The target was a carrier domain-containing protein from Corallococcus llansteffanensis, and the starting binder was a 123-residue nanobody. Computed structures and rankings, not experiments, lie behind every contact and outcome described here.

Target sequence: MMRPELRNTVIDEVMKRVRAGMAAPPDDGAELASLGIDSMDIITILTNLEKRAGLDFDRIVGLTPPKTLEDLLTMVEGACA

Starting nanobody: QVQLVESGGGLAQAGGSLRLSCAASGRTFSIITMAWFRQPPGKEREFVAAGFWFDPRTYYADSVKGRFTISRDNAKNTVYLQMNSLKPEDTAVYYCAARFDFGNIYSDANYYWGQGTQVTVSS

A model of the two together, with the target as the first chain:
Amino acid sequence: MMRPELRNTVIDEVMKRVRAGMAAPPDDGAELASLGIDSMDIITILTNLEKRAGLDFDRIVGLTPPKTLEDLLTMVEGACA
Amino acid sequence: QVQLVESGGGLAQAGGSLRLSCAASGRTFSIITMAWFRQPPGKEREFVAAGFWFDPRTYYADSVKGRFTISRDNAKNTVYLQMNSLKPEDTAVYYCAARFDFGNIYSDANYYWGQGTQVTVSS
């Protein structure tokens, strides 16, 4: 399980970019595309997490693109100290 | 679809330089990653360099760091590979490649490919 602080930071960045009208965080199994999050949004989220949470962006560029929120959370957990 | 056309290959002497160009056309506004790969004679295609269309980060294979530079001109939809201090081991067909997603930059899977341009470096 990732640290609650890190999880909350990821969810905050995601919720800034979801389709309008979504009031609550999605289930971890939700597909990012279904939330309206495209590849440019993912780059923005990860760049902001570099600043906010010390994410090592260089560690993730070689990884499989995330499809679900769970994939994104796992990727971020693996790239943060 | 995207079409990628490489140019600028040719013969160089060791220690010399070449500049490769890759002109992109078609769905260029959706490109996320641009990369160069190369296939040396009798070997598998290998990663050389990558960058993002909308972010200044760049990544290089260890064998070319400090000698090769990837750059782009978004107004011309063109990506470049400046190759300095060329070695005979740099002899290969060089491929321009594009991805429409983030990630997997070092793997040759799921890229759209150009036709390739031959670079030959003599000793």

Residues are numbered sequentially along each chain, not by an antibody scheme, and all mutations were in the nanobody.

The starting design sat on a largely hydrophobic patch of helices and an adjoining loop. From CDR3, F102 lay against the target's I43, L46, F57, I60 and V61, while D101 touched the target's P65. The nanobody's N104 and I105 hydrogen bonded to the target backbone between V61 and T64, and its Y106 covered V61 and G62.

From CDR2, F52 met the target's F57 and V61, and F54 met its M40. The nanobody's R57 formed a salt bridge with target E50, and its Y59 hydrogen bonded to target D58. CDR1 contributed I32, resting on the target's S39 and M40.

The first variant, T33V in CDR1, was predicted to impair binding. Neither threonine nor valine held a steady contact with the target, so the effect was presumably indirect. Nearby contacts shifted both ways: F52 reached target I43, but D101 left target P65 and N104 lost its backbone hydrogen bond to target V61.

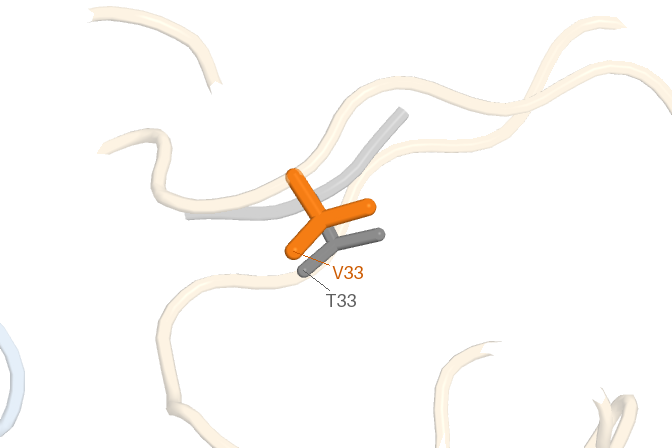
T33V with no target residue close enough to draw; close-ups show the old side chain in gray, the new one in orange and target residues in blue. Dashes in these pictures mark polar contacts in a single prediction; the description keeps to bonds found in a majority of the models.

With R57Y in CDR2 and Y106M in CDR3, predicted affinity fell sharply. The variant could not be placed reliably on the target. Tyrosine lacks the charge that paired R57 with target E50, and methionine lacks the ring that covered target V61 and G62. Either loss could have been responsible.

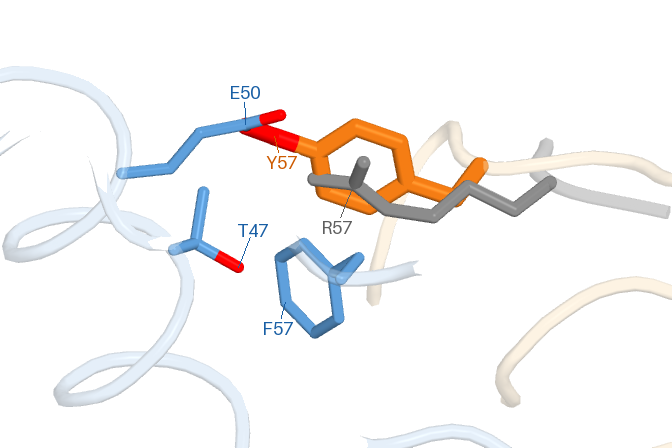
R57Y beside target residues T47, E50 and F57.

F100L, in CDR3, left predicted binding essentially unchanged. Both side chains only grazed target S39, which suggests that the ring was adding little to the interface. The starting design remained the current lead.

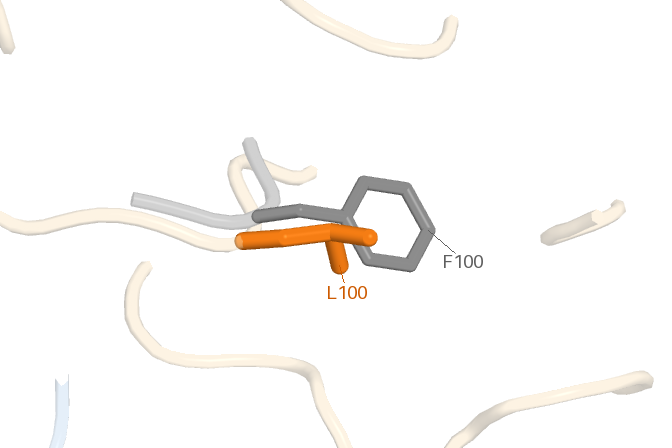
F100L, with no target residue near enough to be drawn.

Y106H underperformed in silico. Tyrosine had lain over target V61 and G62, and with histidine the binding arrangement became uncertain. A smaller, more polar ring is plausibly a poorer cover for this nonpolar spot.

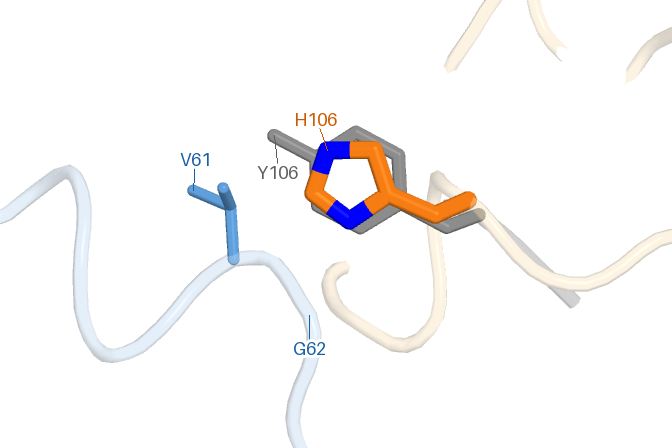
Y106H with target residues V61 and G62.

F102L was predicted to destabilize the complex. Phenylalanine had spanned the target's I43, L46, F57, I60 and V61, whereas leucine kept only I43. Leucine is hydrophobic too, but it was apparently too small to fill the pocket.

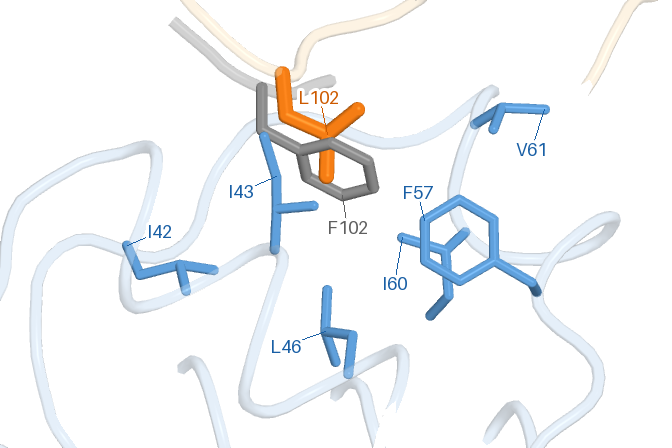
F102L among target residues I42, I43, L46, F57, I60 and V61.

P56G, in CDR2, was predicted to improve binding. Neither residue made steady contact with the target, but F54 now reached target I43 and F102 reached target M75. Replacing rigid proline with flexible glycine may have let the loop settle more closely. The variant became the current lead.

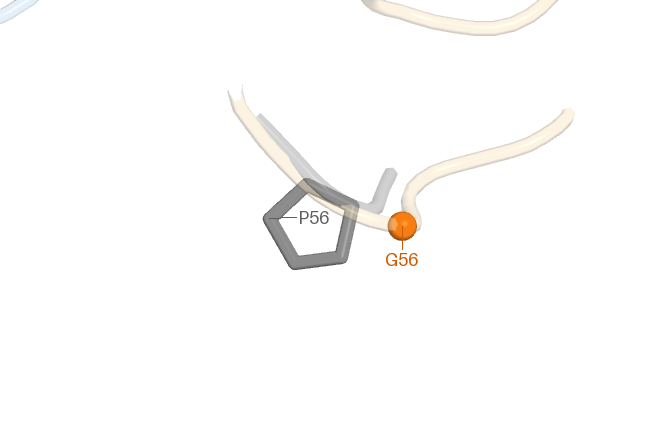
P56G, with no target residue within drawing range.

Y106H was tried again on this background, and predicted binding was reduced. Histidine only brushed target G62 and gave up tyrosine's contact with V61, while F54 lost its hold on target I43. This supported the idea that the smaller ring covers the site poorly.

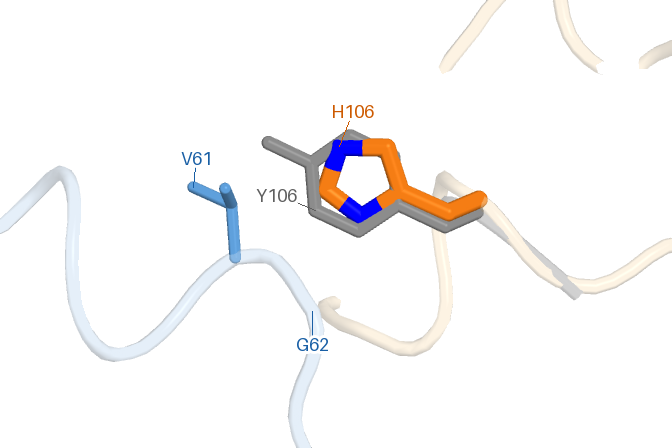
Y106H next to target residues V61 and G62.

With D101E in CDR3, predicted affinity rose. Aspartate had rested on target P65, while the longer glutamate hardly met the target, just skimming S39. The larger change was next door: F102 left the target's F57 and V61, picked up P65 and P66, and took over from F100 in making a backbone hydrogen bond to S39. The gain may therefore have come from reseating F102. The current lead now carried P56G and D101E.

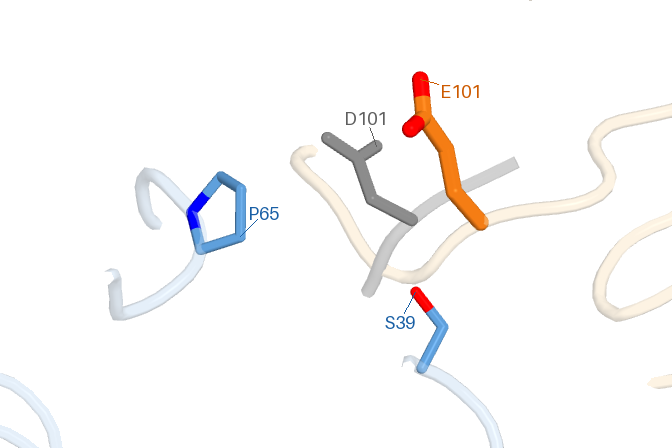
D101E with target residues S39 and P65.

The CDR3 pair G103S and N104R was predicted to impair binding severely, and no dependable arrangement emerged. G103 had sat just off the target's V61, L63 and P65, while N104 hydrogen bonded to the backbone of target G62. Both replacements added bulk close to the target loop, though their effects could not be separated.

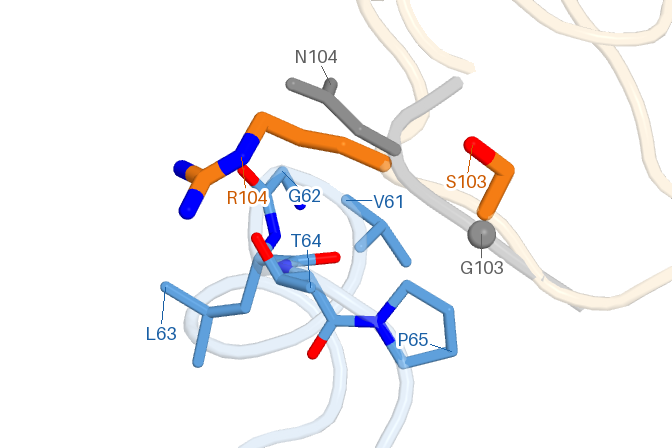
G103S and N104R laid onto the earlier design's pose, with target residues V61, G62, L63, T64 and P65.

F52I with F100Y strongly underperformed in silico. F52 had touched the target's I43, F57 and V61, and isoleucine kept no steady contact at all. Position 100 stayed at the margin of target S39. The lost ring at 52 is the likelier cause, although neither mutation was tested alone.

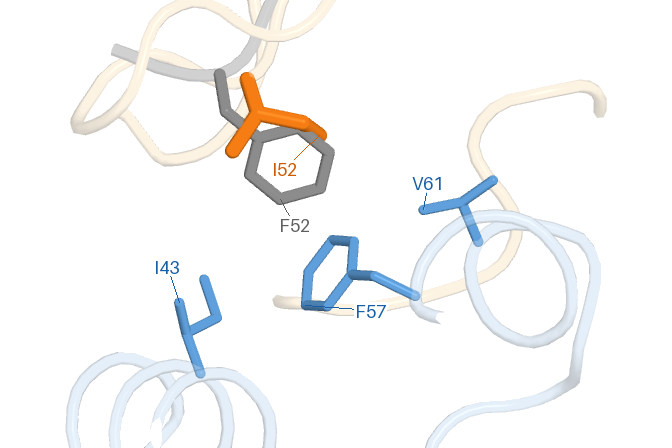
F52I with target residues I43, F57 and V61.

Predicted binding was reduced by F54L together with Y106F. Leucine made fuller contact with target M40 than F54 had in the current lead, phenylalanine at 106 still covered target V61 and G62, and F102 regained target M75. These contacts do not explain the decline.

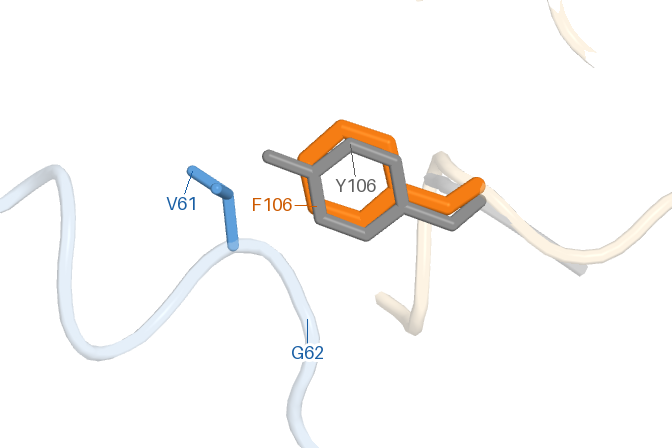
Y106F against target residues V61 and G62.

T33V combined with F52Y was predicted to stabilize the complex. Tyrosine kept an aromatic ring against the target's F57 and V61, though it let go of I43, and F102 again reached target M75. V33 still made no steady contact. T33V alone had been unfavorable, but on a different background, so neither mutation can be given the credit. Both joined P56G and D101E in the current lead.

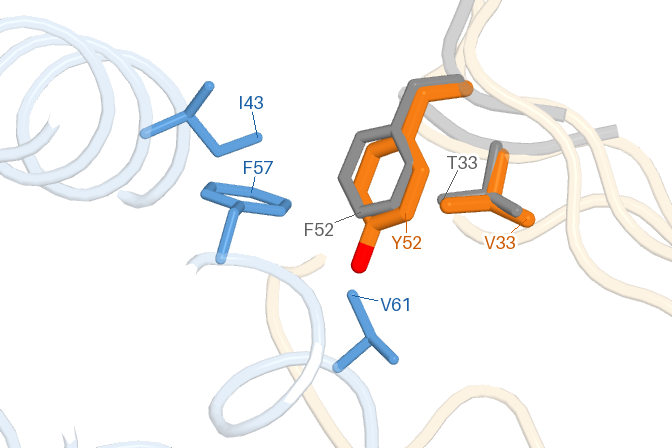
F52Y and T33V, with target residues I43, F57 and V61.

F102Y lowered predicted affinity. Tyrosine kept most of the pocket contacts and added a hydrogen bond to the backbone of target I60, but it lost M75. The new bond may not have repaid the cost of burying a hydroxyl among hydrophobic side chains.

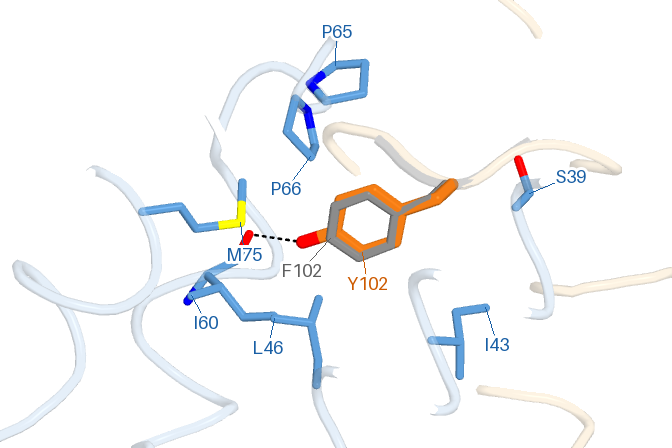
F102Y among target residues S39, I43, L46, I60, P65, P66 and M75.

G103K with I105L was predicted to destabilize the complex greatly, leaving its geometry unresolved. Lysine put a long, charged side chain where glycine had lain close to the target loop. Leucine changed the shape of a residue that both touched target V61 and hydrogen bonded to its backbone. Either could have upset CDR3.

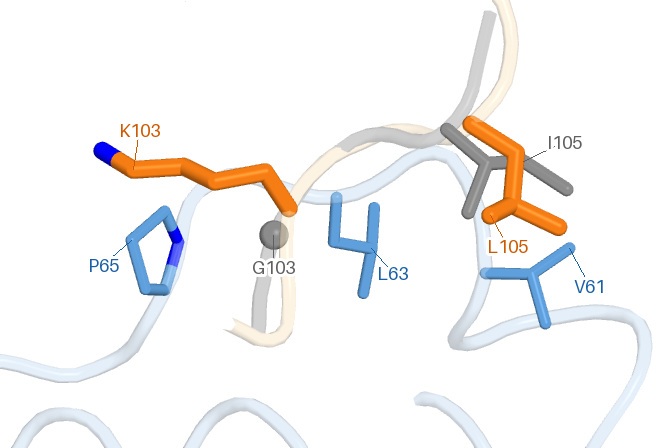
G103K and I105L overlaid on the earlier design's pose, with target residues V61, L63 and P65.

Y106R caused a steep fall in predicted affinity. Where tyrosine had lain firmly on target V61 and G62, arginine made only glancing contact. A flexible, charged side chain seems a poor substitute for a broad ring on this uncharged surface.

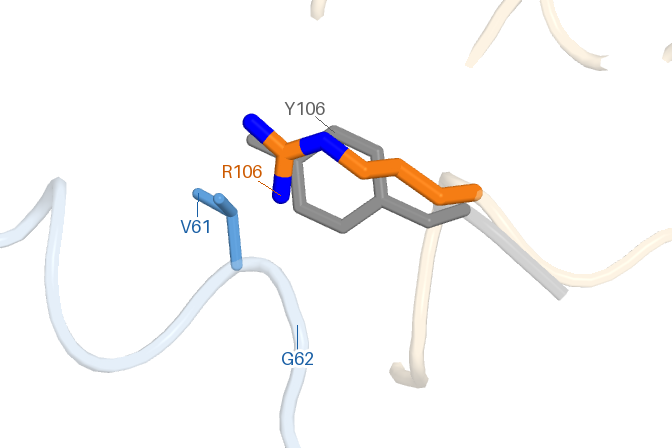
Y106R beside target residues V61 and G62.

With N104K, predicted binding was greatly reduced. Asparagine had nestled against target G62, hydrogen bonding to that residue's backbone through its side chain and to L63 through its own backbone. The lysine variant found no reliable placement, perhaps because its amine sits too far out to stand in for the short amide.

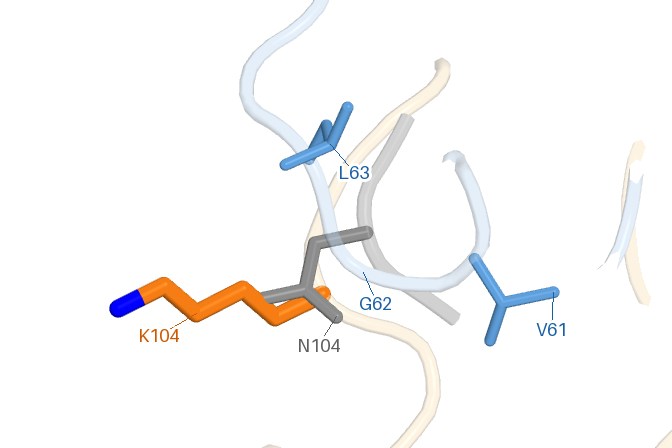
N104K with target residues V61, G62 and L63.

Y52G with Y106Q underperformed by a wide margin in silico, and its position on the target was uncertain. The pair removed both tyrosine rings flanking target V61, along with their contacts to F57 and G62. Losing that cover probably mattered, but the share of each mutation is unknown.

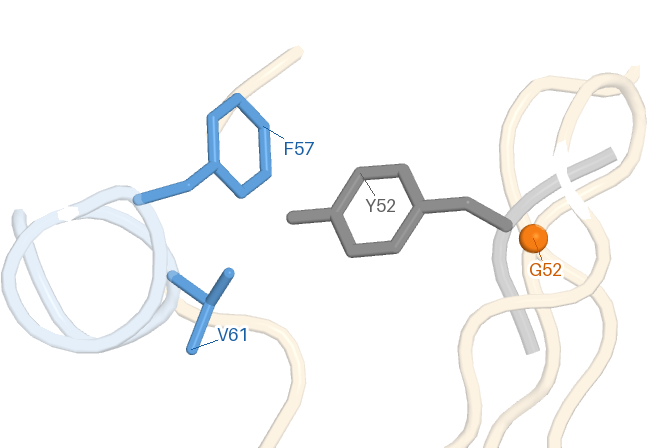
Y52G laid onto the earlier design's pose, with target residues F57 and V61.

G103I was predicted to impair binding heavily. Isoleucine made more contact than glycine had, pressing on the target's V61, T64 and P65. However, F102 lost the target's I60 and P65 and its backbone hydrogen bond to S39. The added bulk appears to have unseated a more valuable neighbor.

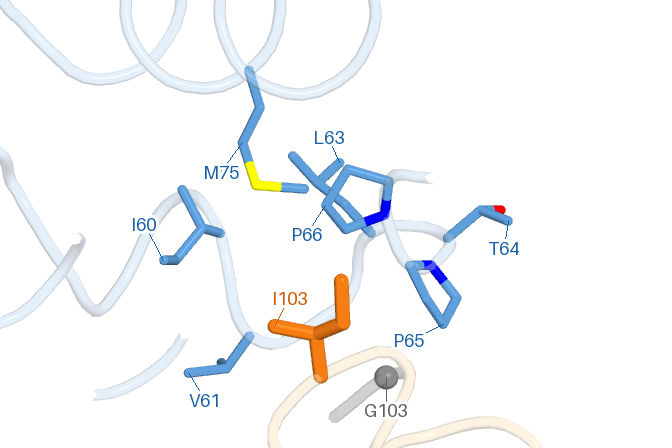
G103I among target residues I60, V61, L63, T64, P65, P66 and M75.

Predicted affinity dropped far below that of the current lead with N104Y. Tyrosine kept the contact with target G62 and the backbone bond to L63, but lost the side-chain hydrogen bond to G62, and F102 slipped off target I42. As with lysine, a larger residue seemed unable to do the job of asparagine's compact amide.

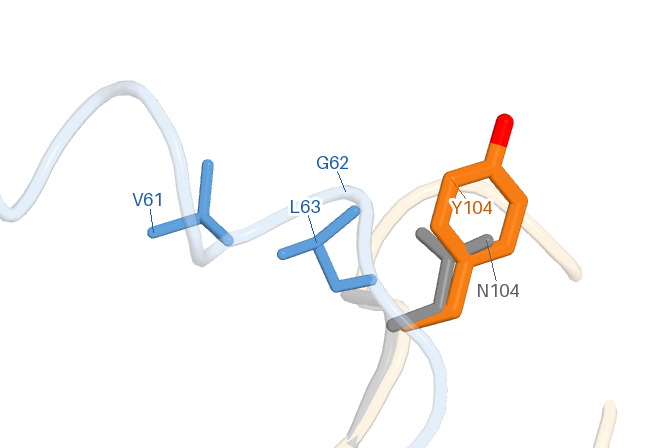
N104Y next to target residues V61, G62 and L63.

The best design overall carried T33V, F52Y, P56G and D101E. Its predicted binding was much better than that of the start, although the modelled interface was only moderately confident.

Final nanobody: QVQLVESGGGLAQAGGSLRLSCAASGRTFSIIVMAWFRQPPGKEREFVAAGYWFDGRTYYADSVKGRFTISRDNAKNTVYLQMNSLKPEDTAVYYCAARFEFGNIYSDANYYWGQGTQVTVSS

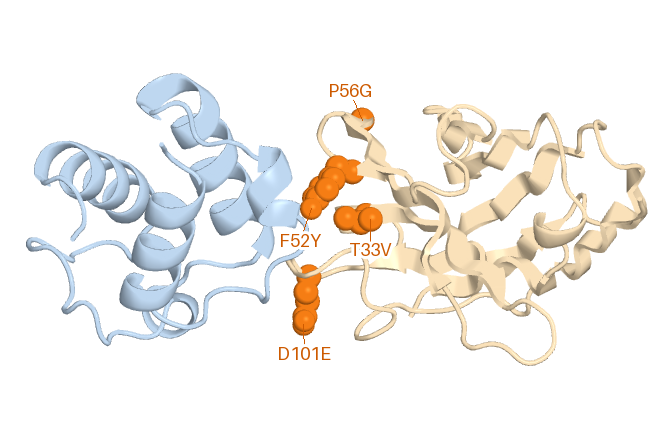
The whole final complex, with the target in pale blue, the nanobody in pale orange and side chains that differ from the start as orange spheres.

For this target, the predictions favor a large, nonpolar ring at binder position 102, filling the pocket formed by the target's I42, I43, L46, I60, P65, P66 and M75. Phenylalanine did better there than leucine or tyrosine. They also favor glycine at 103 and asparagine at 104, which together with I105 keep CDR3 close to the backbone of the target's V61 to L63, and aromatic side chains at 52 and 106 around target V61, with tyrosine at both in the best design.

At the rim, that design retained I32 and F54 against target I43, the R57 salt bridge to target E50 and the Y59 hydrogen bond to target D58, though none was tested alone. Glycine at 56 and glutamate at 101 were favored despite little direct contact, probably for the way they seated other residues. The changes to avoid, by these predictions, are added bulk at 103 or 104, a smaller or more polar side chain at 102, histidine or arginine at 106, and probably loss of the ring at 52.